# Tuning a minibinder against a chitin-binding domain

The target, a chitin-binding type-2 domain-containing protein from Pancrustacea: MESTSWTIALSAVVALLYVHWAASQGALEYPTYNEVPQGLMFSCSSRPPGYYADPQAQCQVWHWCLPSGAMYSFLCPNGTVFNQAVRVCDWWFNVDCPSSPDRYNVNDDLYRDAKGNYI

The starting design, a helical minibinder of 66 residues: DKKEIREILKSPIKELKKELKKYKKEGGTVEEFSEAVLSGEIKEKNPEIRNLLFPILELIEEEEKN

Here is the predicted structure of the unmutated complex.
């Protein structure tokens, strides 16, 4: 009797801990911004023109750096984030957001001629 | 502030608007159209359309409200 009660109580506690842990993780699975948040540190300065995911905004924000130096910032629809490798908004489960800066170099040839000069 | 972007994207906006209207006439939704463009099922003439799809769609919707 005590052994049966103990195993039932332990199983219930483990299940409750898992539900709370899973709910906390579910709230962090993808961002749901409705506007570009303030305080983002990204800048087009010293970067080639191109498209850049912003990991500070969990890659839901991305930036378009024009050859002129101007910057425009956009939101991917909820449930999607910017896939840096292919430079489009993609389902969050297809994108490794923290690794996006390692792929920024995909922009190096975007606005360059065959000699490597900016167009 | 959106005036500069609309000027830069004038040609892609016009082209996407035509394609979207055709897709809607066939019973498609904007969401289905977007998935088809992103997956490559609908080939766009201008590759920037794929990268800038959602900004362009937003601008199209703003035009149609006016």
């Amino acid at each position: 009797m005590e052994s049966t009660s103990w195993t039932i109580a332990l199983s219930a506690v483990v299940a409750l801990l898992y539900v709370h842990w899973a709910a906390s993780q579910g709230a962090l699975e993808y961002p749901t911004y409705n506007e570009v948040p303030q305080g983002l540190m990204f800048s087009c300065s010293s970067r080639p023109p191109g498209y850049y995911a912003d990991p500070q905004a969990q890659c839901q924000v991305w930036h378009w750096c024009l050859p002129s130096g101007a910057m425009y910032s956009f939101l991917c629809p909820n449930g999607t984030v910017f896939n840096q490798a292919v430079r489009v908004c993609d389902w969050w489960f297809n994108v490794d957001c923290p690794s996006s800066p390692d792929r920024y170099n995909v922009n190096d040839d975007l606005y360059r001629d065959a000699k490597g000069n900016y167009i | 502030d959106k005036k500069e972007i609309r000027e830069i994207l004038k040609s892609p906006i016009k082209e996407l608007k035509k394609e979207l209207k055709k897709y809607k006439k066939e019973g498609g939704t904007v969401e289905e159209f977007s998935e088809a463009v992103l997956s490559g099922e609908i080939k766009e003439k201008n590759p920037e359309i794929r990268n800038l799809l959602f900004p362009i769609l937003e601008l199209i919707e703003e035009e149609e409200k006016n």

The site lies mostly on the target's strands and is rich in aromatic rings. The binder's first helix meets target Trp64, Tyr72 and Phe74, and its second touches target Val88. Its third covers target Tyr51, Trp62, Trp64 and Phe74, reaching on to Pro77 and the stretch from Arg87 to Cys89.

Each trial modifies the current lead, the best design so far. All structures and changes in binding are computed predictions, with nothing measured in the lab.

## The third helix and the aromatic cluster

Trial 1 makes Leu52→Lys, replacing a binder leucine that rests against target Tyr51, Trp62 and Trp64. The variant is predicted to bind much more strongly and becomes the current lead. Lysine keeps all those contacts and adds a hydrogen bond to Tyr51, while binder Asp1 and Ile8 settle against target Tyr72 and Trp64, respectively. Its hydrocarbon stem probably stands in for leucine, and its charged tip may also favor the electron-rich rings.

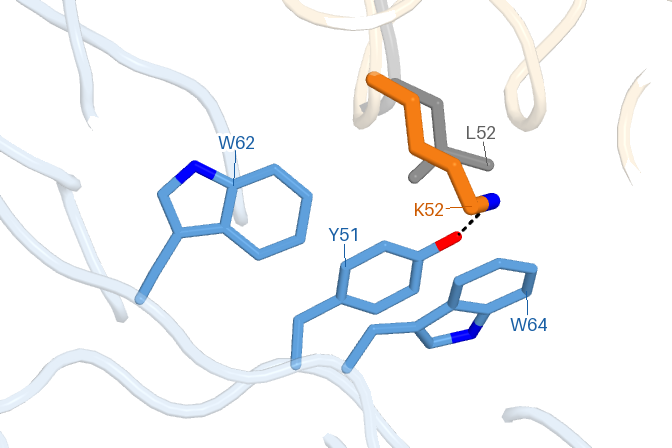
Leu52→Lys, with the old side chain in gray, the new one in orange, and target Tyr51, Trp62 and Trp64 in blue. Each close-up shows one of several predicted models, with close polar atoms joined by dashes; the text goes by what most predictions agree on, which may be fewer bonds.

Trial 2 pairs Glu58→Asp with Leu59→Met, farther along the helix, where neither residue steadily touches the target. Together they are predicted to weaken binding greatly, and the lead stands. The variant cannot be placed reliably on the target, and this trial alone cannot say which substitution is responsible.

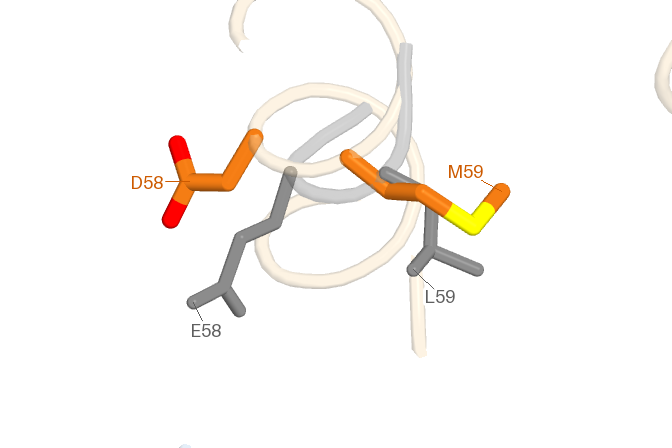
Glu58→Asp and Leu59→Met, laid onto the earlier pose, with no target residue close enough to draw.

Trial 3 combines Pro55→Ala with Glu58→Asp. Only the proline has steady partners, target Trp62 and Phe74. The substitutions severely compromise predicted affinity and are dropped. No dependable bound structure emerges, but alanine may be too small to fill the space that proline's ring occupies against those aromatics.

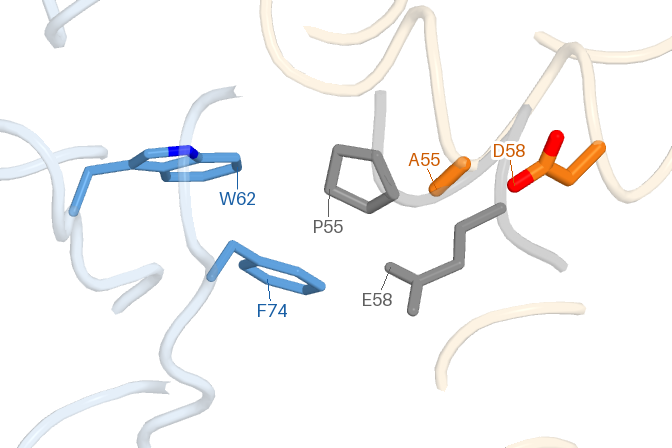
Pro55→Ala and Glu58→Asp, with target Trp62 and Phe74.

## Around the edges of the interface

Trial 4 takes Leu59→Met alone, at a position without lasting target contact. The variant is expected to bind far less strongly and is set aside. Its placement is uncertain, and contacts do not explain the loss, though this substitution could by itself account for trial 2.

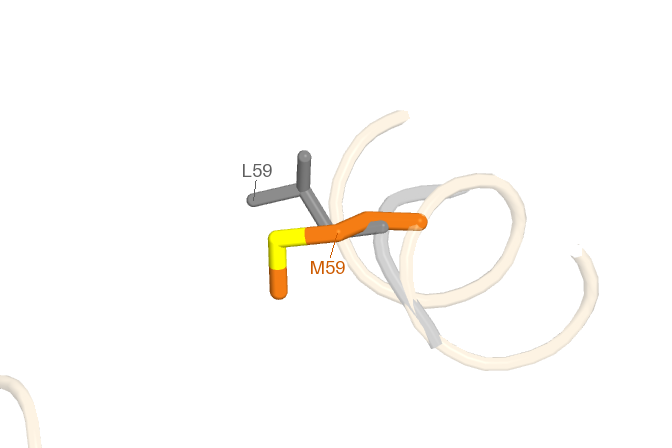
Leu59→Met, laid onto the earlier pose, with no target residue in drawing range.

Trial 5 makes Pro12→Glu in the first helix, where the proline has no regular partner on the target. Pro12→Glu sharply weakens modelled binding and is discarded. There is no trustworthy complex to inspect. Proline restricts the backbone, so it may help shape the binder here.

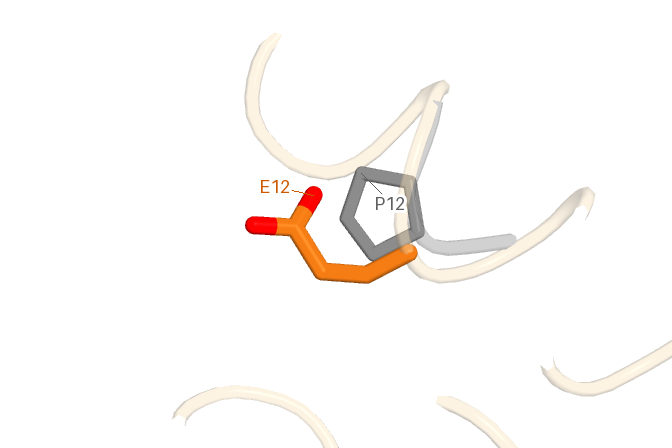
Pro12→Glu, laid onto the earlier pose, with no target residue near enough to show.

Trial 6 joins Glu44→Ile, in a binder loop, with Glu58→Asp. Neither glutamate holds a steady target contact. The pair boosts predicted affinity, and both join Lys52 in the current lead. The new residues make no steady contact either, so the gain is unexplained and cannot be assigned to one of them. Because Asp58 is acceptable here, Pro55→Ala looks the likelier cause of the loss in trial 3.

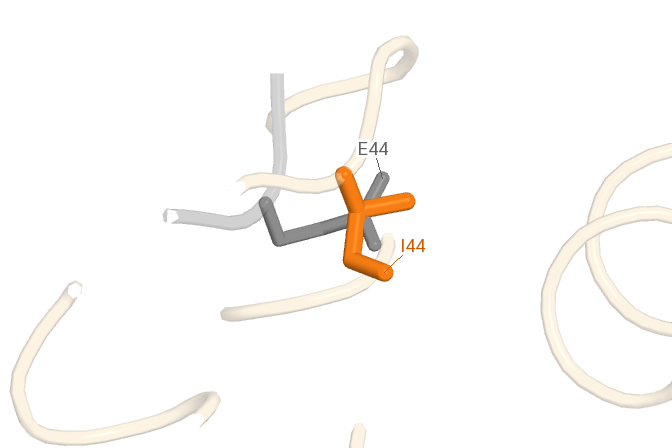
Glu44→Ile, with the old binder laid onto the new pose and no target residue close enough to draw.

## The flanking contacts: target Trp64, Tyr72 and Val88

Trial 7 makes Leu9→Val and Glu48→Leu. Binder Leu9 leans on target Trp64, while Glu48 only grazes target Tyr51, Trp64 and Tyr111. The variant is predicted to bind much less strongly and is not kept. Its position on the target is unresolved. Valine may fall short of Trp64, or losing the glutamate may matter, but the two effects cannot be separated.

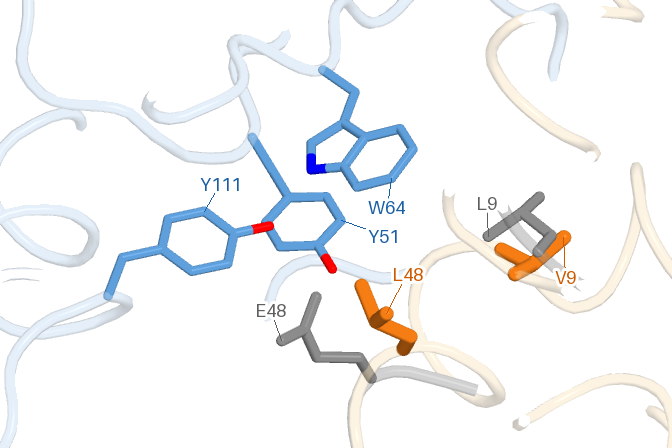
Glu48→Leu and Leu9→Val, laid onto the earlier pose, with target Tyr51, Trp64 and Tyr111.

Trial 8 makes Arg50→Val in the third helix, where arginine lies against target Val88. Arg50→Val is computed to weaken binding greatly, so arginine stays. No convincing bound arrangement appears. Valine might seem a natural partner for another valine, but it has less reach than arginine and suits helices less well.

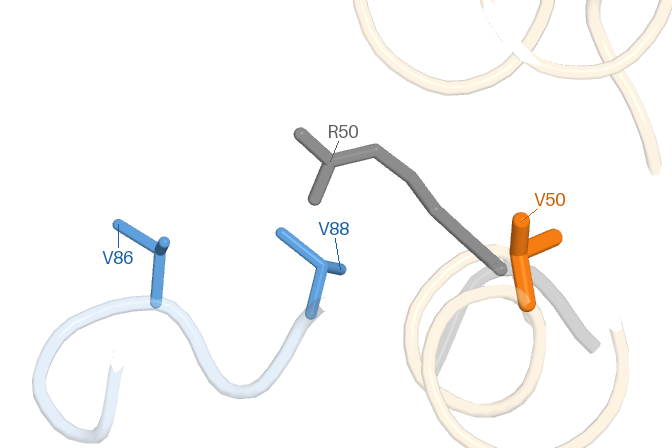
Arg50→Val, laid onto the earlier pose, with target Val86 and Val88.

Trial 9 makes Asp1→Gln at the binder's tip, which in the current lead only brushes target Tyr72. The substitution raises predicted affinity and is carried forward. Glutamine now rests against that tyrosine, probably because a longer, neutral side chain lies along an aromatic ring more readily than a short, charged one.

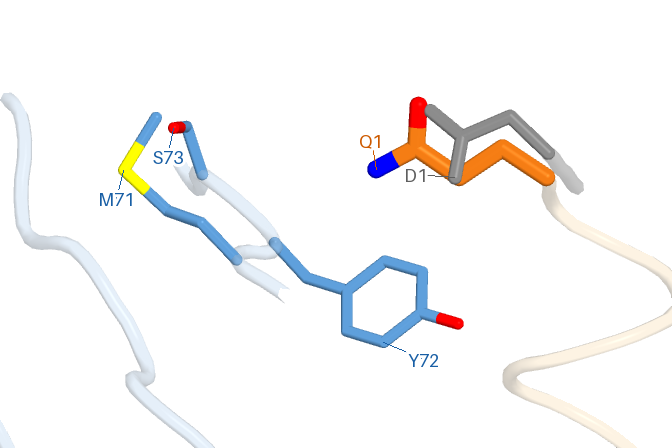
Asp1→Gln, with target Met71, Tyr72 and Ser73.

Trial 10 combines Ile8→Leu and Phe54→Ser. Binder Ile8 touches target Trp64 and Tyr72, and Phe54 covers target Pro77 and Cys89. The variant is expected to bind far less strongly, leaving the lead unchanged. Leu8 keeps its partners and adds target Leu66, and binder Asn51 gains packing against target Arg87, but Ser54 loses Cys89. Removing the large hydrophobic ring plausibly outweighs the added contacts, although neither substitution is tested alone.

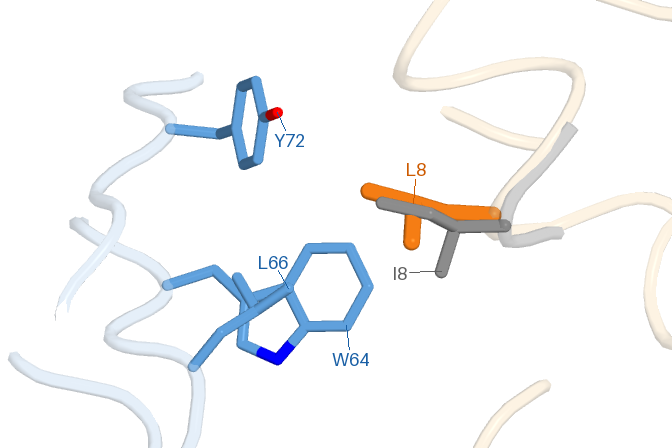
Ile8→Leu, with target Trp64, Leu66 and Tyr72.

Trial 11 revisits Arg50→Val with Gln1 now in place, replacing the arginine beside target Val88. Modelled binding again weakens sharply, and the variant is dropped. It still has no reliable placement, suggesting that the gain at the binder's tip cannot make up for this change.

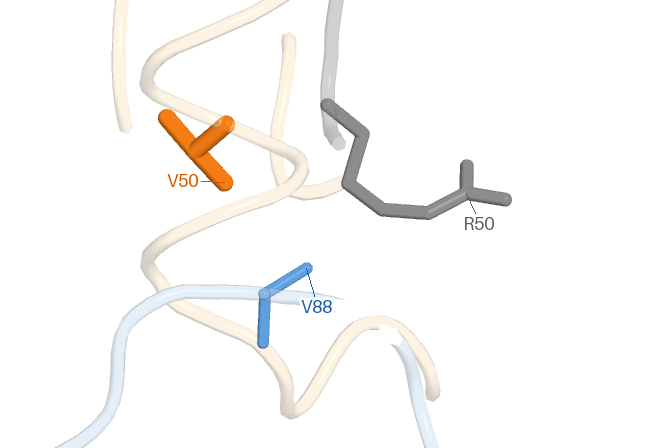
Arg50→Val, laid onto the earlier pose, with target Val88.

Trial 12 introduces Gln1→Phe and Leu9→Phe, at positions touching target Tyr72 and Trp64, respectively. These substitutions severely compromise computed affinity and are not retained. The complex is too uncertain to show why. Aromatic rings often pair well, but they need room and a suitable angle, which either position may lack.

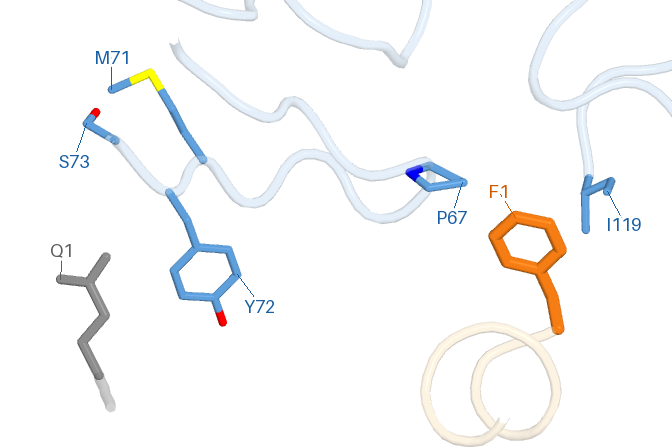
Gln1→Phe, laid onto the earlier pose, with target Pro67, Met71, Tyr72, Ser73 and Ile119.

Trial 13 makes Leu9→Asp alone, changing the leucine that sits on target Trp64. The variant is predicted to bind much less strongly, so leucine remains. No clear binding mode emerges. Aspartate probably removes hydrophobic packing and puts a negative charge beside the ring. Since the valine and phenylalanine variants also fare poorly, size may matter too, though each carries a second substitution.

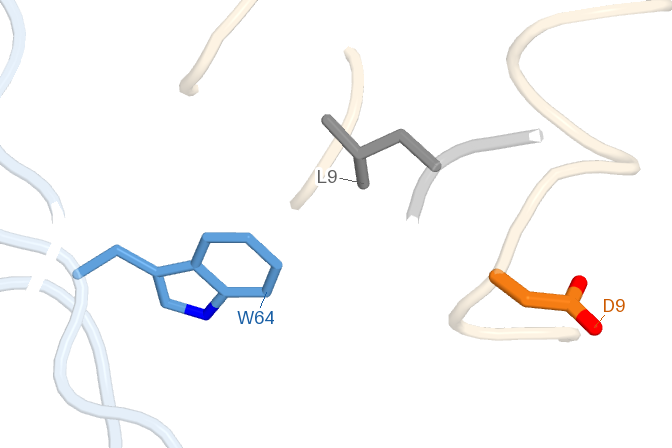
Leu9→Asp, laid onto the earlier pose, with target Trp64.

Trial 14 tries Arg50→Trp at the contact with target Val88. Arg50→Trp is expected to weaken binding greatly and is set aside. The bound geometry is again unsettled. With both a small and a large hydrophobic replacement disfavored, arginine's flexible reach or its charge may be what counts.

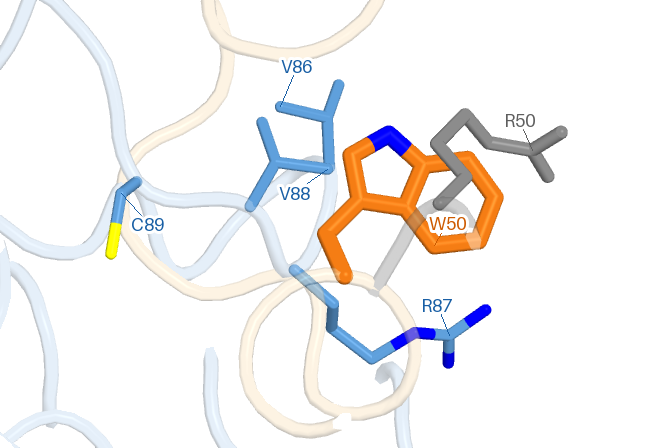
Arg50→Trp, laid onto the earlier pose, with target Val86, Arg87, Val88 and Cys89.

## Hydrogen bonds among the rings

Trial 15 makes Asn51→Val and Phe54→Tyr. Binder Asn51 touches target Tyr51 and hydrogen bonds to the backbone of target Arg87, while Phe54 meets target Pro77 and Cys89. The pair cuts predicted affinity steeply and is discarded. Tyr54 keeps both partners. Val51 lies against Tyr51 and Arg87 but loses the hydrogen bond, and binder Lys52 slips off target Trp62. The missing bond is a plausible cause, though tyrosine's added hydroxyl cannot be ruled out.

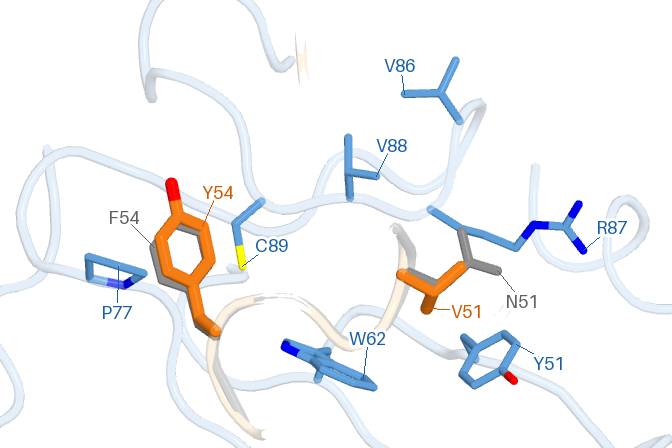
Asn51→Val and Phe54→Tyr, with target Tyr51, Trp62, Pro77, Val86, Arg87, Val88 and Cys89.

Trial 16 makes Lys52→Asn. The lysine hydrogen bonds to target Tyr51 and nestles against that ring, Trp62 and Trp64. The variant is predicted to bind far less strongly, and the lead holds. Its contacts cannot be read with confidence, but asparagine is probably too short to span the cluster, and it lacks the positive charge.

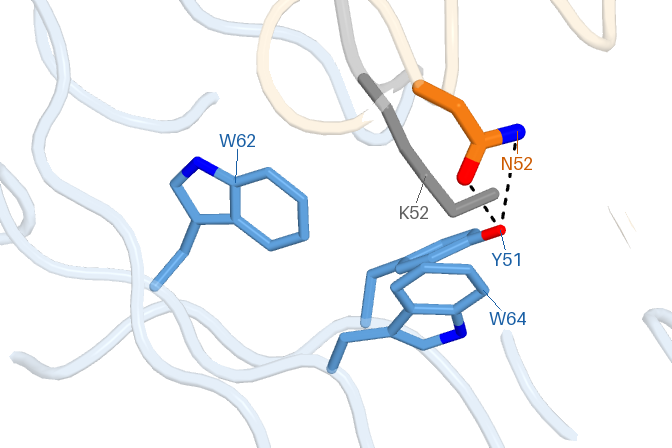
Lys52→Asn, with target Tyr51, Trp62 and Trp64.

Trial 17 makes Glu4→Lys in the first helix, where glutamate hydrogen bonds to target Tyr72. Glu4→Lys weakens modelled binding, less drastically than the preceding substitution, and is not kept. Lysine only skims the tyrosine. Unlike glutamate, its charged tip cannot accept a hydrogen bond, which likely explains the loss.

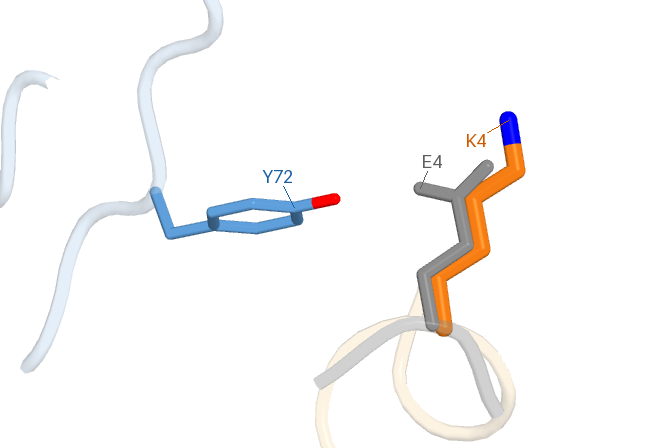
Glu4→Lys, with target Tyr72.

Trial 18 makes Lys52→Arg, exchanging one positive residue for another amid target Tyr51, Trp62 and Trp64. The substitution severely compromises predicted affinity, so lysine stays. Arginine keeps the hydrogen bond and the packing against Tyr51 and Trp64, but loses Trp62. Charge and a hydrogen bond appear insufficient, perhaps because arginine's broad, flat tip fits the cluster less well.

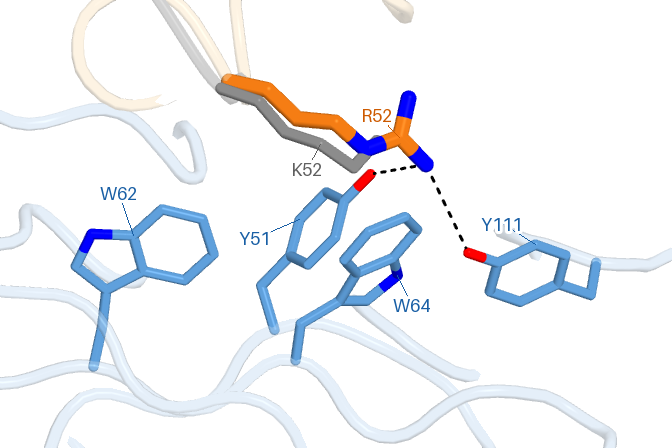
Lys52→Arg, with target Tyr51, Trp62, Trp64 and Tyr111.

Trial 19 combines Lys52→His, in that same cluster, with Pro55→Ile, where proline touches target Trp62 and Phe74. The variant is expected to bind much less strongly and is dropped. His52 retains lysine's packing partners without the hydrogen bond, and Ile55 keeps only Phe74. Either loss could contribute.

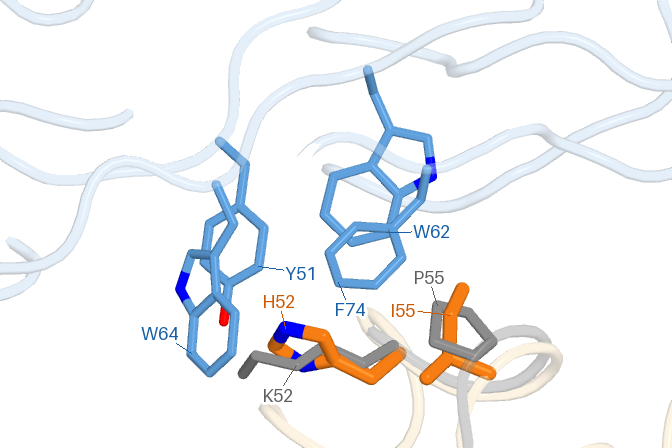
Lys52→His and Pro55→Ile, with target Tyr51, Trp62, Trp64 and Phe74.

## The whole interface

The best design overall is the lead from trial 9, carrying Asp1→Gln, Glu44→Ile, Leu52→Lys and Glu58→Asp. It is predicted to bind far more strongly than the starting design, with a confidently modelled interface.

Its sequence: QKKEIREILKSPIKELKKELKKYKKEGGTVEEFSEAVLSGEIKIKNPEIRNKLFPILDLIEEEEKN

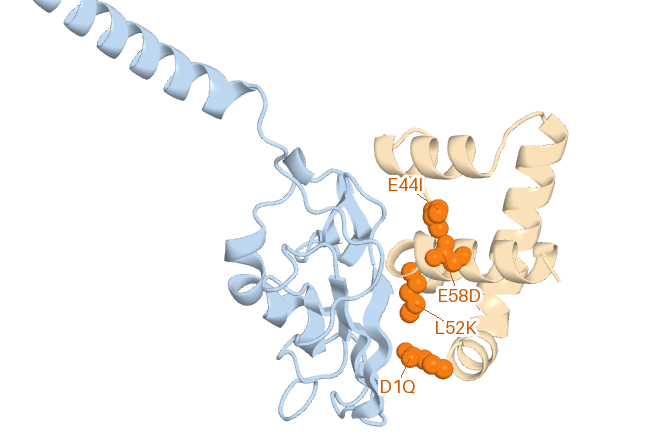
The final complex, with the target in pale blue, the binder in pale orange, and side chains that differ from the start as orange spheres.

The predictions favor a binder that fits the target's aromatic rings closely and adds well-placed hydrogen bonds. At the center, they favor lysine at binder position 52, the only residue tried there that both bonds to target Tyr51 and packs across Tyr51, Trp62 and Trp64. Beside it, they favor arginine at 50 against target Val88. Paired substitutions suggest, less firmly, a side chain at 51 that can bond to the target's Arg87 backbone, a large hydrophobic ring at 54 over target Pro77 and Cys89, and proline at 55 against target Trp62 and Phe74.

Near the binder's N terminus, the favored arrangement has neutral Gln1 and hydrogen-bonding Glu4 at target Tyr72, with aliphatic Leu9 on target Trp64. Binder Ile5 and Ile8 extend this packing, and Leu38 now meets target Thr80 and Trp91, though none of these three is tested on its own.

The changes to avoid, by these predictions, are putting a negative charge at binder position 9, swapping Arg50 for a hydrophobic residue, and giving up the hydrogen bonds or the packing on target Trp62. Even conservative substitutions such as Lys52→Arg can be costly, as can replacing binder Pro12 or Leu59, which make no steady contact with the target at all.